How does a small protein hold on to a surface that combines a strand edge, a few nonpolar side chains and acidic loops? Backbone groups that give up water need new hydrogen-bond partners, nonpolar groups need a matching shape, and charges need compatible neighbours. That is the problem posed by our target, a bacterial AraC-type arabinose-binding/dimerisation domain-containing protein. All the structures and binding outcomes here are computed, and none has been measured.

The target sequence: MNIQIIETNDIKEFSPDGIHSTPLLDDNNIRTLLLNLDTNQVVGPCQMDVPVIYYVIEGQGHLRVGDEQAKLQTGSLVVVPVEEVRSITADKHIRVLAVQVS

The starting binder: EVEIEIEFKGNKLEAKLKIGDNLEINWKLEEDKKGVKDEFFIKKRRLSKEDEKILKEFLERIGEKLKSKAQKKAFKSFKNQVNAVQ

A model of the two together, with the target as the first chain:
């Protein structure tokens, strides 16, 4: 077994043409990626057939899940259930770890 | 099980790809005097390498139909969304 360590503080790429995603770890059971959104950029709307954990590494924004909306800030953690349509909007720069659990 | 639809009507482009239960993508694009507006929906499971090839070809076919800088910029933003829904 090879343990892989990724220093997410070294991954701060943003795209002027839209959100930027960086794949991190991907195996049969867990997929992780880093979402870097510049001001006012939005990821989604989308839905998945697995639950997704979102953790805000740094920044501010908001999450919409169905009809609900919540503020996100550094340290926020949320789990979005299967089949829920969601989107995340950056109020300022926001960097979000997304973990998909199969 | 693969359904592909790419239509251009007047100032609107509509693109849809469905691969069984593993992928559903809908992208709509409209350009007028005020600029480009687009909307999309993406539902994605893990894709096989064959399905990823189909997705790549679908995106290439959309790109071939775009003319303006604004349309191409919106398309690049849409592709970033496809990559982020993983």
């Amino acid at each position: 077994m090879n343990i892989q360590i990724i220093e997410t503080n070294d991954i701060k790429e943003f795209s002027p043409d839209g959100i930027h995603s960086t794949p991190l770890l991907d195996d049969n059971n867990i997929r992780t990626l880093l979402l870097n959104l510049d001001t006012n950029q939005v990821v989604g709307p989308c839905q998945m057939d697995v639950p997704v954990i979102y953790y805000v590494i740094e920044g501010q924004g908001h999450l919409r899940v169905g009809d609900e909306q919540a503020k996100l800030q550094t340290g926020s953690l949320v789990v979005v259930p299967v089949e829920e349509v969601r989107s995340i909007t950056a109020d300022k720069h926001i960097r979000v770890l997304a973990v998909q659990v199969s | 099980e693969v359904e592909i639809e790419i239509e251009f009507k007047g100032n609107k482009l509509e693109a849809k790809l469905k691969i069984g239960d593993n992928l559903e993508i809908n992208w709509k694009l409209e350009e007028d005097k005020k600029g480009v507006k687009d909307e999309f929906f993406i539902k994605k499971r893990r894709l096989s390498k064959e399905d990823e090839k189909i997705l790549k070809e679908f995106l290439e076919r959309i790109g071939e139909k775009l003319k303006s800088k604004a349309q191409k910029k919106a398309f690049k933003s849409f592709k970033n969304q496809v990559n982020a829904v993983q």

The binder's fourth strand lies along target residues Gly44 to Gln47, and the following loop reaches the target's Asp49 and Asp26. Its second helix meets the target's Asp17, Ile19, Cys46 and Met48. We compare each step with the baseline, the best design so far, and edits carry forward only when they improve on it.

## Step 1: Strand and loop

With F40I+F41D+R46K, computed binding goes down. In the baseline, binder Phe40 rests on target Gly44 and Pro45, binder Phe41 on target Gln47 and Val85, and binder Arg46 pairs with target Asp26. The variant cannot be placed reliably. Losing two aromatic rings may matter, but we cannot separate the edits.

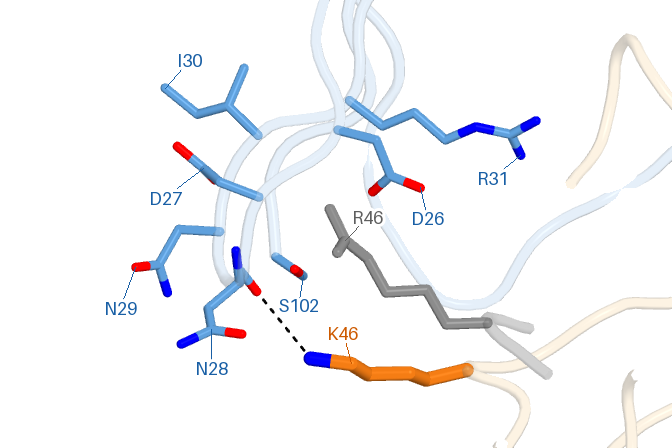
R46K near target Asp26, Asp27 and Asn28, with the old side chain gray, the new one orange and target residues blue. In every panel, a dashed line is a polar contact in that particular model; a bond that most other predictions lack is treated as absent in the text.

## Step 2: Position 44

K44A leaves computed binding about the same. Binder Lys44 only grazes the target, whereas Ala44 makes backbone-to-backbone hydrogen bonds with target Gln47 and Asp49. Those bonds bring no clear gain, so the baseline stays.

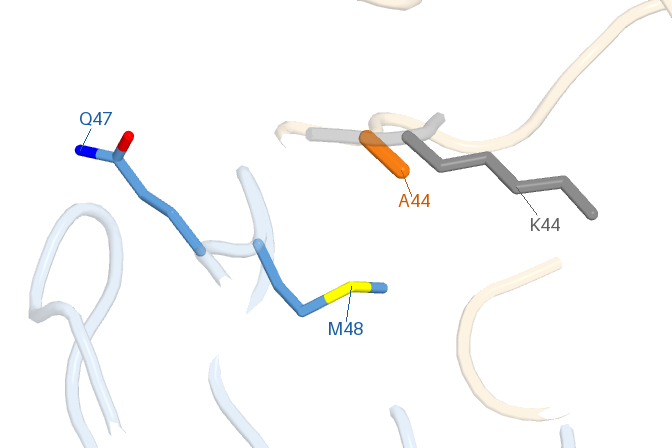
K44A beside target Gln47 and Met48.

## Step 3: The helix end

N83E+A84Q is predicted to bind more weakly. Binder Asn83 originally brushes target Ser21, and binder Ala84 sits against target Ile19. A polar glutamine may suit that nonpolar neighbour poorly, although the variant's position is uncertain and the new charge could also contribute.

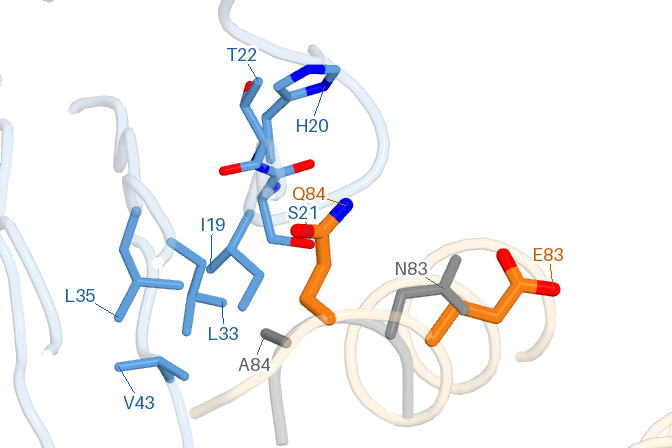
N83E+A84Q laid onto the earlier pose, near target Ile19, Ser21 and Leu33.

## Step 4: Positions 43 and 81

K43H+Q81A sends computed binding sharply down. In the baseline, binder Lys43 forms a salt bridge with target Glu83, while binder Gln81 touches target Ile19 and hydrogen-bonds to the target backbone at Val42 and Gly44. Alanine's side chain cannot make those bonds, a plausible cost, though no dependable complex emerges to show it.

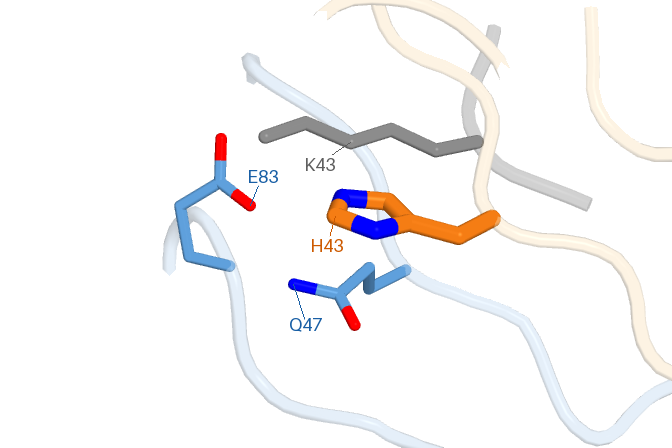
K43H with target Gln47 and Glu83.

## Step 5: Strand, loop and helix

F40V+R46K+Q81A is predicted to bind more weakly. It removes the binder's Phe40 ring, Arg46 guanidinium group and Gln81 amide from the interface, and its placement is unresolved. Both variants containing Q81A lose ground, which suggests that the amide matters without isolating it.

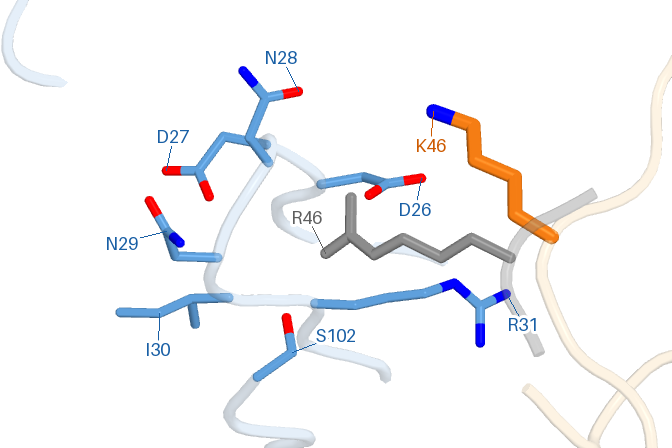
R46K among target Asp26, Asp27, Asn28 and Arg31.

## Step 6: Two charges

Computed binding holds roughly steady with K44E+R46H. Binder Glu44 gains a salt bridge to target Arg31 and a backbone bond with target Gln47. Binder His46, however, loses the arginine's contacts with target Asp26, Asp27 and Asn28. Gain and loss may cancel, and neither edit is kept.

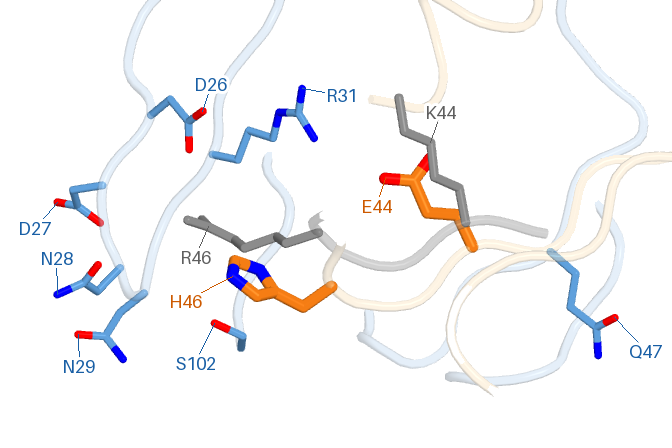
K44E+R46H with target Asp26, Arg31 and Gln47.

## Step 7: Position 43

K43A makes little difference to predicted binding. Binder Ala43 still touches target Gln47, and binder Arg45 takes over the salt bridge to target Glu83. The lysine seems dispensable, which adds to the suspicion that Q81A is costly in step 4.

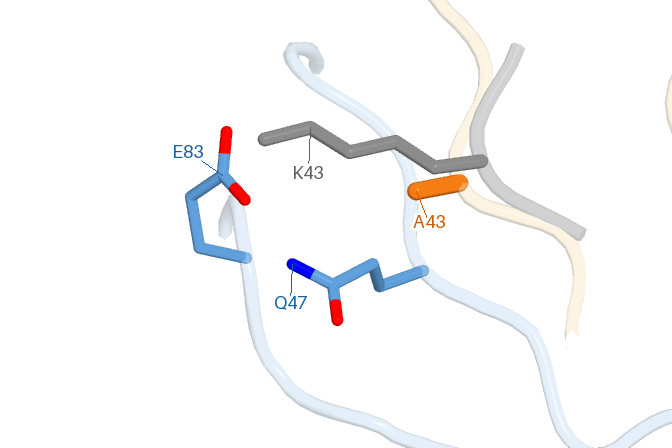
K43A next to target Gln47 and Glu83.

## Step 8: Positions 42 and 71

For I42P+Q71H, computed binding falls. Binder Ile42 pairs its backbone with target Gln47, while binder Gln71 has no lasting target contact. Proline lacks an amide hydrogen and fits strands poorly, so disrupted pairing is a likely explanation, though the variant gives no trustworthy arrangement.

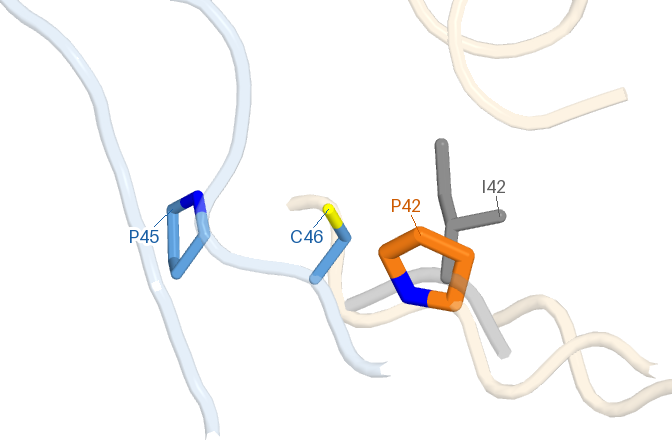
I42P beside target Pro45 and Cys46.

## Step 9: Position 77

S77Y is predicted to bind more weakly. The small hydroxyl of binder Ser77 hydrogen-bonds to the backbone of target Asp17. Tyrosine carries its hydroxyl much farther out, probably breaking that bond or crowding the loop; its own contacts remain uncertain.

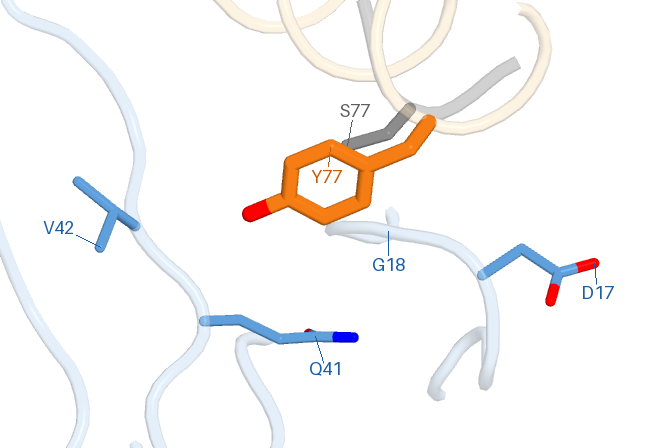
S77Y near target Asp17, Gly18, Gln41 and Val42.

## Step 10: Position 83

After N83W, computed binding is essentially unchanged. Binder Trp83 only skims target Ser21, just as the asparagine does, so the added bulk apparently finds little to cover. Our baseline is still the starting design.

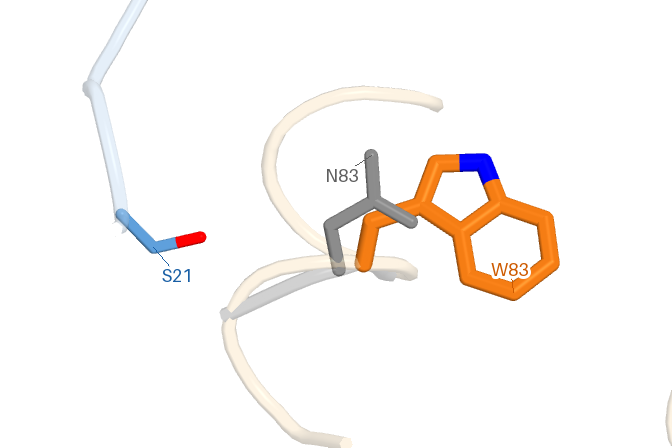
N83W beside target Ser21.

## Step 11: Positions 81 and 85

Q81N+V85I is predicted to bind more tightly and becomes the baseline. Binder Asn81 gives up target Ile19 but keeps the bonds to target Val42 and Gly44. Binder Ile85 rests on target Cys46, without the valine's contact to target Met48, and binder Ile42 adds a backbone bond with target Pro45. The pair may let the strand seat better, but neither edit can take sole credit.

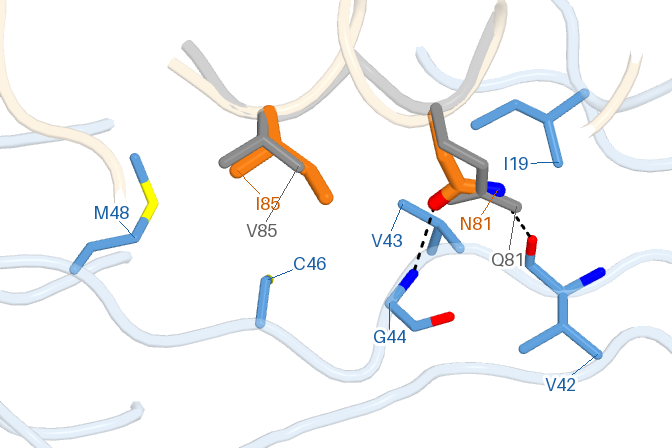
Q81N+V85I with target Ile19, Val42, Gly44, Cys46 and Met48.

## Step 12: Position 76

K76N is predicted to bind about as well as the new baseline and is set aside. Binder Asn76 replaces a salt bridge to target Asp17 with a hydrogen bond, while binder Arg46 loses its bond to target Asp27. A neutral polar partner for the target's Asp17 seems adequate.

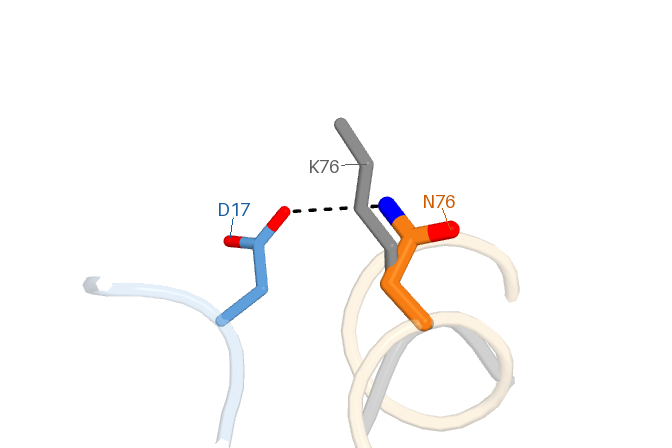
K76N next to target Asp17.

## Step 13: Positions 40, 44 and 84

Computed binding hardly moves with F40M+K44I+A84G. The binder's Met40 and Ile44 make only glancing contact. Binder Gly84 gains a backbone hydrogen bond to target Ser21 and binder Ile85 reaches target Val43, but the salt bridge to target Asp17 disappears. These changes may offset each other.

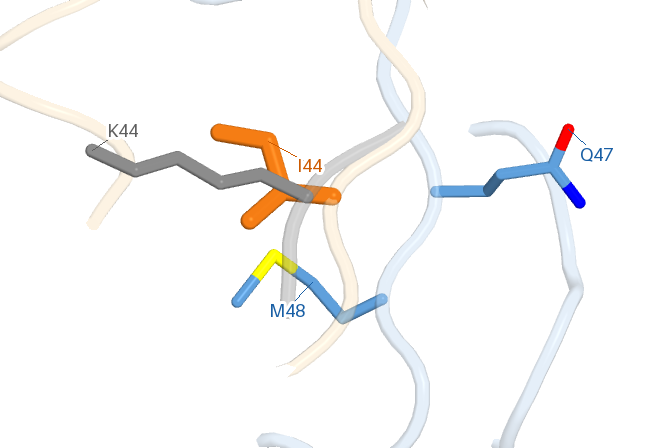
K44I near target Gln47 and Met48.

## Step 14: Positions 80 and 85

N80Y+I85N is predicted to bind far more weakly. In the baseline, binder Asn80 lies against target Ile19 and bonds to its backbone, while binder Ile85 covers target Cys46. No convincing complex remains. A bulky ring at a hydrogen-bonding position and an amide at a nonpolar one could each be responsible.

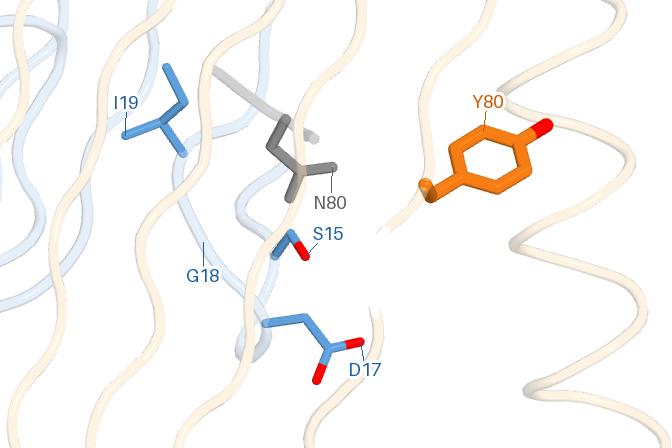
N80Y laid onto the earlier pose, with target Ser15, Asp17, Gly18 and Ile19.

## Step 15: Positions 42 and 85

I42F+I85V leaves predicted binding roughly level. Binder Phe42 leans on target Cys46 and keeps the backbone bond with target Gln47, but loses the one with target Pro45. Binder residue 85 moves from target Cys46 to target Arg31 and Leu33. The packing rearranges without evident benefit, and the step 11 baseline stands.

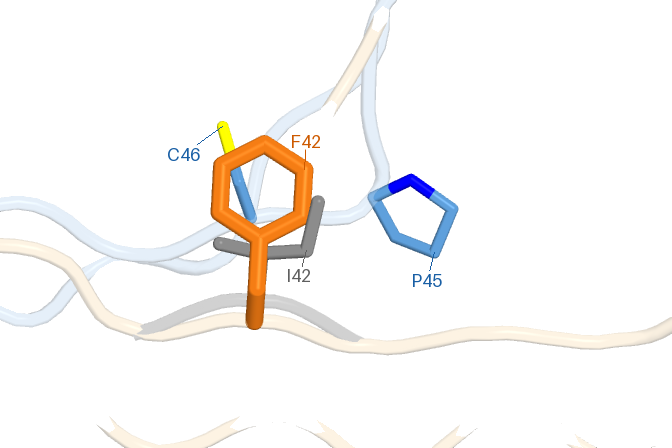
I42F beside target Pro45 and Cys46.

## Step 16: Two strand positions

With I42L+K44A, computed binding goes up, and both edits carry forward. Binder Leu42 keeps the backbone bonds with target Pro45 and Gln47, and binder Ala44 extends the pairing to target Asp49. The binder's Arg46, Ala84 and Ile85 also gain contacts with target Asn28, Ile19 and Val43, respectively. Since K44A alone is neutral in step 2, the gain may depend on the leucine or on the edited helix.

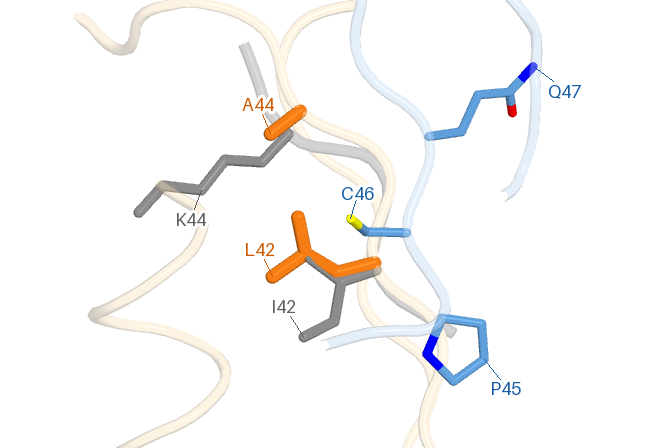
I42L+K44A along target Pro45, Cys46 and Gln47.

## Step 17: Loop and helix

R45A+K76R+I85V is predicted to bind more tightly and takes over as the baseline. Binder Ala45 still touches target Asp49 but loses the salt bridge, while binder Arg76 forms one with target Asp17, which the lysine lacks in the step 16 design. Binder Val85 retains target Cys46 but sheds target Val43, Met48 and Gln100. With so much lost, the contacts do not readily explain the gain.

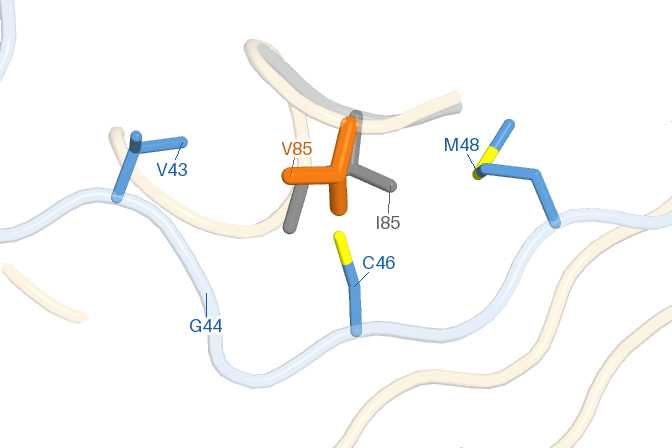
I85V among target Val43, Gly44, Cys46 and Met48.

## Step 18: Position 84

A84W raises computed binding and is kept. Where binder Ala84 touches target Ile19, Trp84 lies against target Leu33 and Met48 and makes a backbone hydrogen bond to target Arg31. This single edit owns the improvement, probably because the broad indole ring buries nonpolar surface that a methyl group cannot reach.

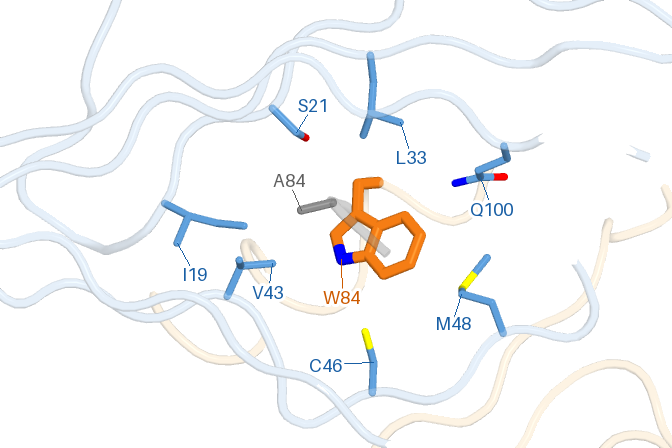
A84W with target Ile19, Leu33, Val43, Cys46 and Met48.

## What the target asks of a binder

The best design is the one from step 18. It carries I42L+K44A+R45A+K76R+Q81N+A84W, with binder position 85 back at valine, and is predicted to bind far more tightly than the start, through a confidently modelled interface.

Its sequence: EVEIEIEFKGNKLEAKLKIGDNLEINWKLEEDKKGVKDEFFLKAARLSKEDEKILKEFLERIGEKLKSKAQKKAFRSFKNNVNWVQ

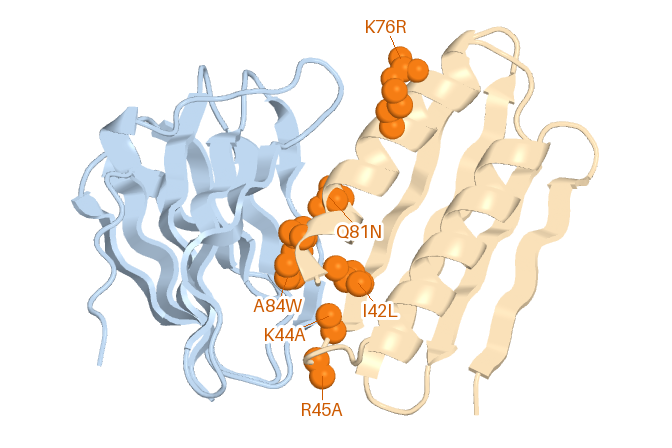
The final complex, with the target pale blue, the binder pale orange and side chains that differ from the start as orange spheres.

The predictions favor a binder strand whose backbone, at positions 42 and 44, pairs with target Pro45, Gln47 and Asp49. Leucine and alanine together serve well there, and proline looks like a poor choice. The binder's Phe40 and Phe41 pack alongside, though methionine is tolerated at 40 in one combination.

On the binder helix, they favor compact polar side chains that reach the target backbone: Ser77 for target Asp17, Asn80 for target Ile19, and Asn81 for target Val42 and Gly44. Beyond these, they favor nonpolar groups, with tryptophan at 84 over target Leu33 and Met48, and valine or isoleucine at 85.

Charges appear more negotiable. Binder Arg46 and Arg76 pair with target Asp26 and Asp17, yet several salt bridges can be traded with little predicted cost. The predictions argue more clearly against tyrosine at binder position 77 and, with the caution due to combined edits, against aspartate at 41, tyrosine at 80, alanine at 81, and polar amides at 84 or 85.